Tuning a minibinder against a Flavobacterium S30EA-like protein

The target is a sigma 54 modulation/S30EA-like ribosomal protein from Flavobacterium, or possibly one domain of it. The binding site lies mostly across its beta strands and adjoining loops.

Target sequence: MQIQYNISNIGEEDQRIVERLDDLFNSNLSRFTEKITRLEVHLSDENSHKEGQNDKRCMLEARIAGVSPIAVTSQASSFDEASKIASGKLKNKLDTIFDKLKN

Starting binder, 69 residues: NMSKKKKKRFKKNVMDLFDRMEQVLEMMLDDLLDAKKNGGSEKEVEKIIKGAMIDLRWVIESQSKEIAQ

A model of the two together, with the target as the first chain:
């Protein structure tokens, strides 16, 4: 599974976020790593001038051969939490899609 | 034949753009319906719409790069 990151307005203090998110996505999506040819990760801080609630937005897009791209989004107070929520949403969508293909 | 191959790839990229935009709009509508059901404020609705606009921007920009190839 190839993971591509597009990150906007990330703070300087969070230099290791890609390493943490690589671990998160490979763990949470482990059942689908052979199916997903590319996972696109979009991260943005929506309100960087305020200590905001749910100001961090994550979009995941999974590319799977023979299937239209599958997208999920989330918003949370940190990129780690937004990414965790989005990966859970993506796992649920993928479970549904591949359960249908079994039938 | 490069011309026929380029036309086929262009058509696929446009259909992918439509599919990706449709998914973003469906997610926005789901979020708006949840906010309506839970008595969400005008600020919550505005945040949902702004988020969807950011998502569409990402989809359009990334797909435009693939079309330009």
């Amino acid at each position: 599974m190839q993971i591509q990151y597009n990150i906007s307005n990330i703070g300087e203090e969070d230099q290791r976020i890609v390493e943490r998110l690589d671990d998160l996505f490979n763990s949470n999506l482990s059942r689908f790593t052979e199916k997903i040819t590319r996972l696109e990760v979009h991260l943005s801080d929506e309100n960087s001038h305020k200590e905001g609630q749910n100001d961090k937005r994550c979009m995941l897009e999974a590319r799977i051969a023979g299937v239209s791209p599958i997208a999920v989004t989330s918003q949370a107070s940190s990129f780690d939490e937004a990414s965790k929520i989005a990966s859970g949403k993506l796992k649920n969508k993928l479970d549904t899609i591949f359960d249908k293909l079994k039938n | 034949n490069m011309s026929k191959k380029k036309k086929k790839r262009f058509k696929k990229n446009v259909m992918d753009l439509f599919d990706r935009m449709e998914q973003v709009l469906e997610m926005m509508l789901d979020d708006l319906l949840d906010a309506k059901k839970n008595g969400g404020s005008e600020k919550e609705v505005e945040k949902i719409i702004k988020g969807a606009m950011i998502d569409l921007r990402w989809v359009i920009e990334s797909q435009s790069k693939e079309i330009a190839q």

All structures and binding outcomes here were predicted computationally, and none was measured.

At the start, the binder's first helix lay along target residues S68 to T73, while its second reached target residues including H42, R57 and M59. Each design made one binder mutation and was compared with the reference, meaning the best sequence so far.

1. R20→L, in the first helix, was predicted to boost binding greatly. The arginine had packed against target P69 and formed a salt bridge with target E61, but sat near the positive target R63. Leucine kept only the P69 contact, while binder D16 gained packing on P69 and binder D55 a hydrogen bond and packing with target T73. Relief of charge repulsion and a better fit may have outweighed the lost bridge. This became the reference.

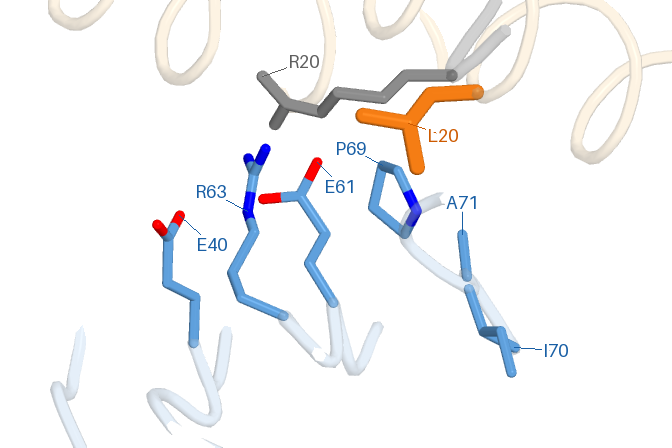
R20→L near target E61, R63 and P69, with the old side chain gray, the new one orange and target residues blue. Throughout, dashed lines are the polar contacts of just the one model drawn; some don't hold up in repeat predictions, and the text doesn't count them.

2. K5→E, early in the first helix, gave a predicted boost in binding. Neither residue touched the target steadily, and binder K47 lost its hydrogen bond to the backbone of target N54, so the contacts did not explain the gain. Glutamate may have stabilized this lysine-rich end of the helix. The new reference carried both L20 and E5.

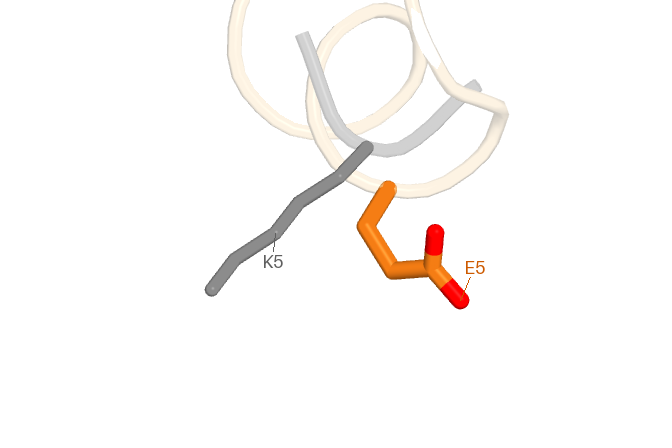
K5→E, with no target residue close enough to draw.

3. V59→Y, in the second helix, was predicted to diminish binding sharply. Valine had packed on target M59, and tyrosine also reached target E61 and A71. The first helix gained contacts, but binder I54, D55 and W58 lost theirs with target R57, T73 and L43, respectively. The large ring probably shifted the second helix.

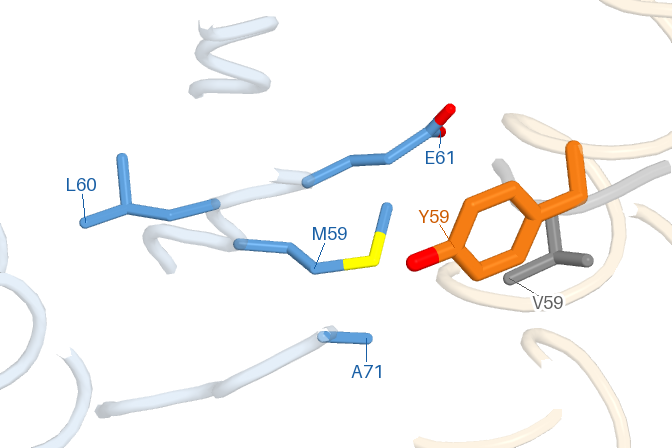
V59→Y beside target M59, E61 and A71.

4. With V59→M, predicted binding diminished. Methionine only grazed target M59 and E61, losing valine's firm packing. Taken with the tyrosine result, this suggested a preference for a compact hydrophobic side chain.

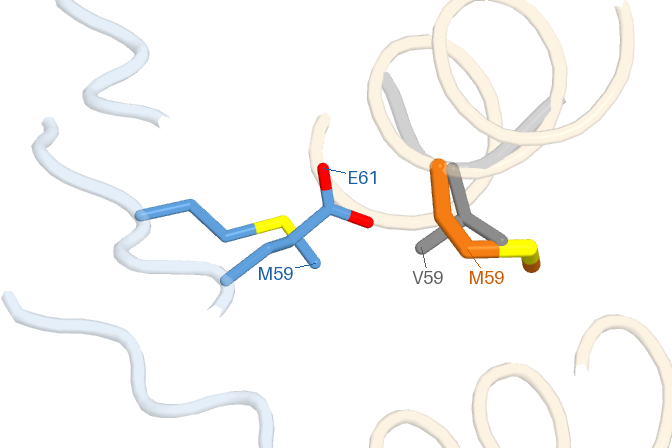
V59→M beside target M59 and E61.

5. Q23→R, in the first helix, was predicted to diminish binding. Glutamine had hydrogen-bonded to the backbone of both target P69 and A71. Arginine kept only the P69 bond, and neither its packing on target I70 nor a new bond from binder D19 to target S68 appeared to compensate.

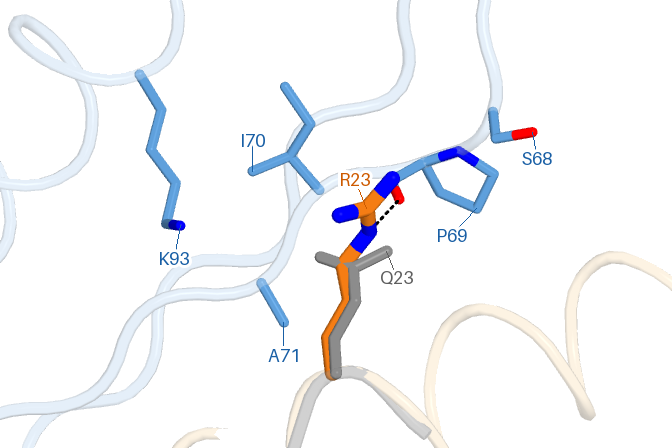
Q23→R near target P69, I70 and A71.

6. W58→F, in the second helix, diminished modelled binding. Tryptophan had covered target H42, L43, S44, R57 and M59. The smaller ring missed L43 and R57, and binder I54 also lost R57. Although binder K47 regained its bond to target N54, this broad patch seemed to need the larger indole.

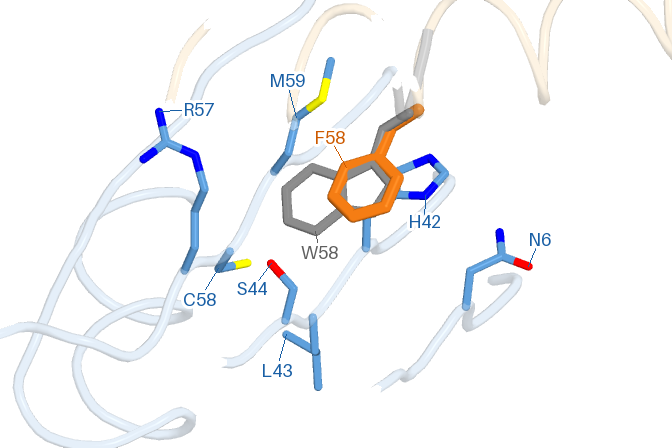
W58→F against target H42, L43, S44, R57 and M59.

7. E66→Y, near the end of the second helix, left predicted binding about the same. Glutamate had paired with target R38 while sitting near the like-charged target E40. Tyrosine instead hydrogen-bonded to E40 and packed on target R63, apparently an even trade. The reference kept glutamate.

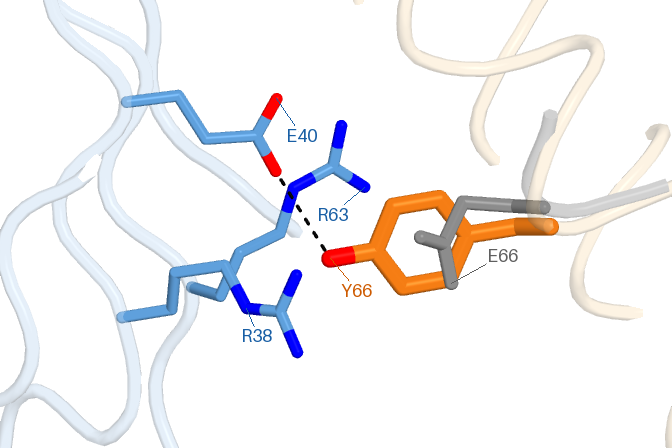
E66→Y among target R38, E40 and R63.

8. For Q23→N, the prediction was diminished binding. The shorter amide packed on target A71 and kept that backbone bond, but lost the one to target P69. Binder D19 and L20 gained contacts with target S68 and I70, respectively. Both replacements at position 23 thus held just one of glutamine's two bonds, suggesting that the pair mattered.

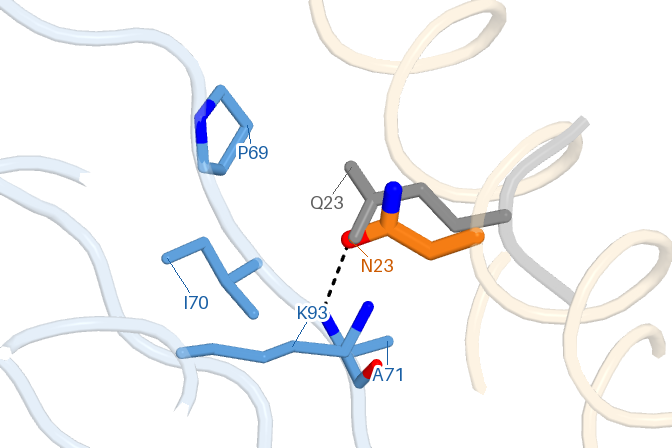
Q23→N near target P69, I70 and A71.

9. L20→I was predicted to diminish binding greatly. Isoleucine still packed on target P69, but binder D55 lost its hydrogen bond to target T73. Since both isomers are uncharged, removing arginine's charge was unlikely to be the whole story at this position. Branching next to the backbone may have altered how the helices sat on the target.

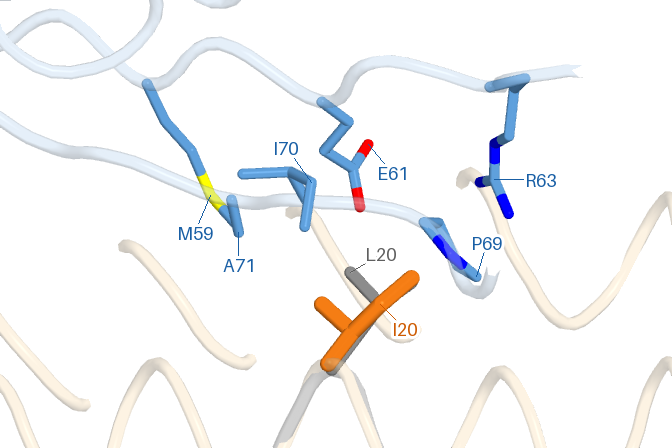
L20→I near target E61, R63 and P69.

10. D34→E, late in the first helix, made little difference to predicted binding and was not kept. Neither acid made steady contact with the target, so the extra length probably had nothing to affect.

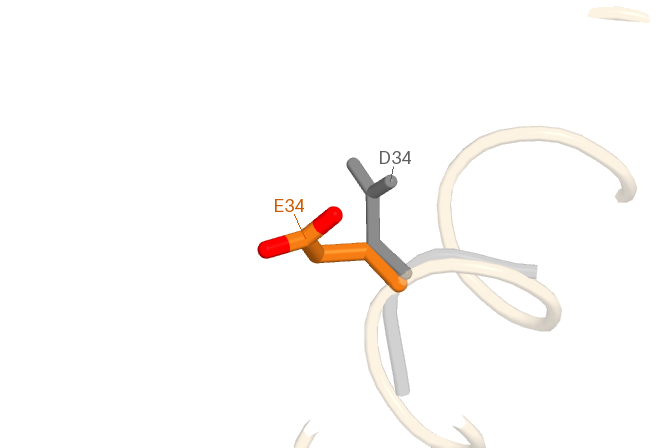
D34→E, with no target residue within drawing range.

11. After M15→F, also in the first helix, computed binding was essentially unchanged. Neither side chain engaged the target consistently, so the aromatic ring added no interface. The reference retained methionine.

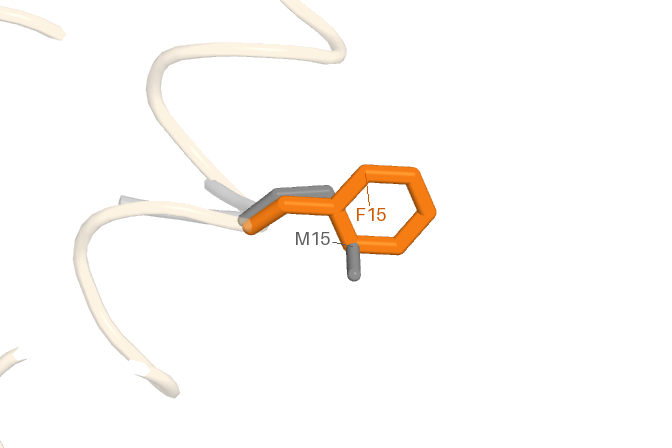
M15→F, with no target residue near enough to show.

12. S62→T, in the second helix, was predicted to diminish binding severely. Serine had hydrogen-bonded to target E61. Threonine kept that bond, added one to target H42 and packed on target E40 and E61, so the contacts alone did not account for the drop. Its extra methyl may have crowded this polar spot, or its branching may have strained the helix.

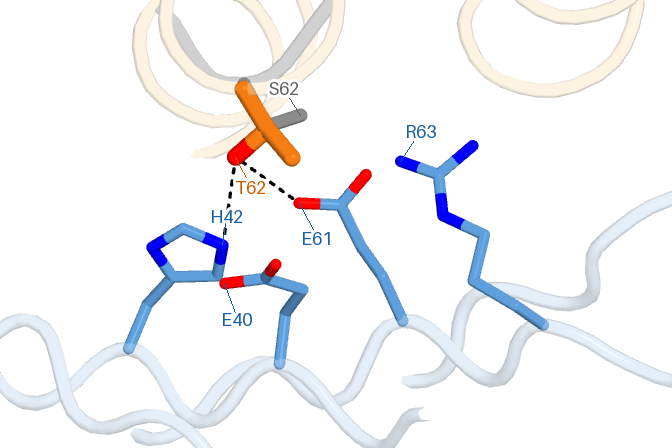
S62→T among target E40, H42, E61 and R63.

13. E61→R, in the binder's second helix, diminished predicted binding. Glutamate had only brushed target N6, and arginine made no steady contact. Binder K47 regained its bond to target N54, but binder I54 and W58 both lost their packing on target R57, which suggested an indirect cost.

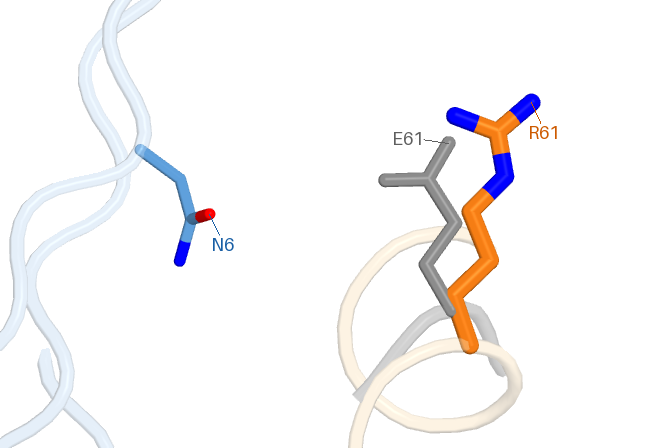
Binder E61→R near target N6.

14. G51→Q, in the second helix, was predicted to diminish binding. Glycine had hydrogen-bonded to target R57 through its backbone. Glutamine bonded to target R57 and Q75 and packed on R57, but binder I54 lost R57 and binder D55 lost both contacts with target T73. Making room for a side chain probably displaced these neighbors.

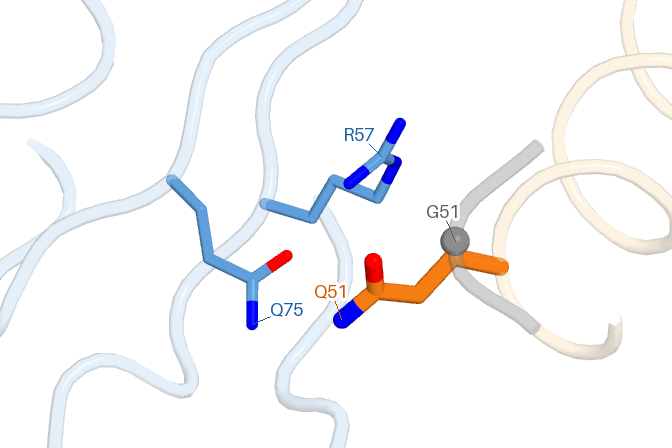
G51→Q beside target R57 and Q75.

15. With binder E61→L, predicted binding held roughly steady, and the mutation was not adopted. Leucine made no lasting target contact. Binder W58 traded target L43, S44 and R57 for N6 and S8, and binder K47 again bonded to target N54. Glutamate therefore seemed dispensable, and arginine's penalty may have come from its positive charge.

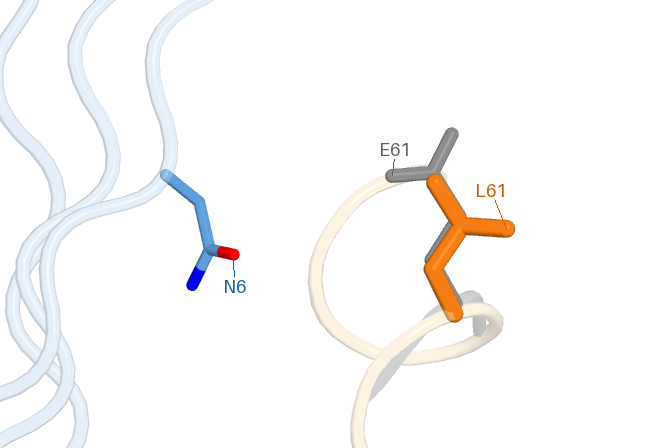
Binder E61→L near target N6.

16. A52→P, within the second helix, diminished modelled binding. Both residues only skimmed target R57, but binder D55 lost its hydrogen bond to target T73. Proline lacks the backbone NH that a helix uses for hydrogen bonding, so it likely distorted this stretch.

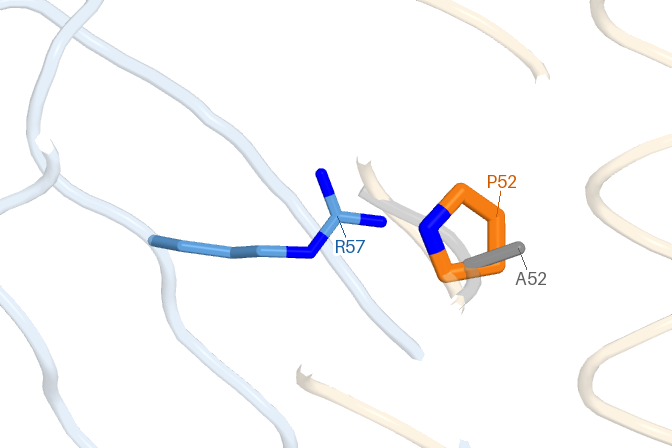
A52→P near target R57.

17. D16→I, in the first helix, left predicted binding much as it was and was not carried forward. Both side chains packed on target P69, a contact that apparently accepted either an acid or a hydrophobe.

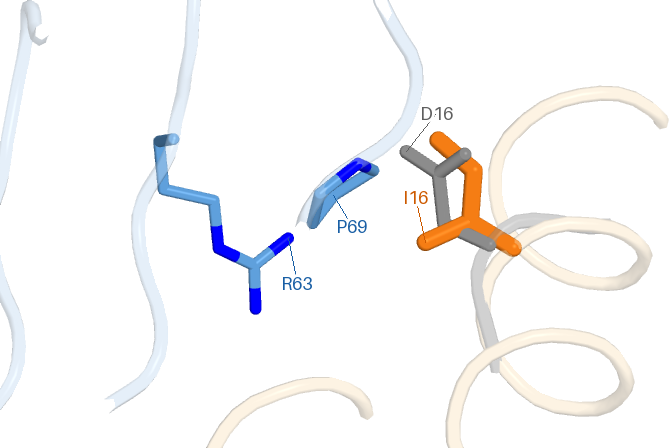
D16→I near target R63 and P69.

The best design overall was design 2, combining R20→L and K5→E. It was predicted to boost binding greatly over the start, with a confidently modelled interface.

Final binder: NMSKEKKKRFKKNVMDLFDLMEQVLEMMLDDLLDAKKNGGSEKEVEKIIKGAMIDLRWVIESQSKEIAQ

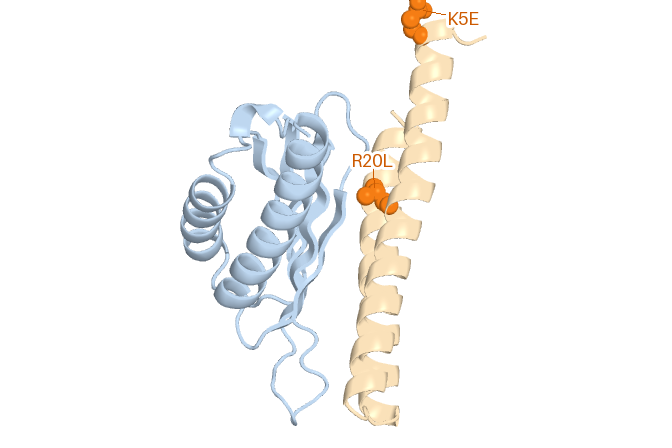
The final complex, with the target pale blue, the binder pale orange and side chains that differ from the start as orange spheres.

On the binder's first helix, the predictions favored leucine at 20 against target P69, and glutamine at 23 to bond with the backbone of both target P69 and A71. Binder M27 packed on target A71 to T73 but was never varied. Away from the interface, glutamate was preferred to lysine at binder position 5.

On the second helix, they favored tryptophan at 58 spanning target H42 to M59 across neighboring strands, compact valine at 59 on target M59, serine at 62 bonding to target E61, and glycine at 51 beside target R57. Binder I54 and D55 were not varied either, but I54 packed on R57, and D55 formed a salt bridge with it. Every design that lost the hydrogen bond from D55 to target T73 had diminished predicted binding.

Binder positions 15, 16, 34 and 66 tolerated the replacements tried. The predictions argued against added bulk at 51, 59 and 62, isoleucine or arginine at 20, arginine or asparagine at 23, proline at 52, a smaller ring at 58 and arginine at 61. Overall, they favored side chains that fitted closely without disturbing their neighbors, even over ones that made more contacts.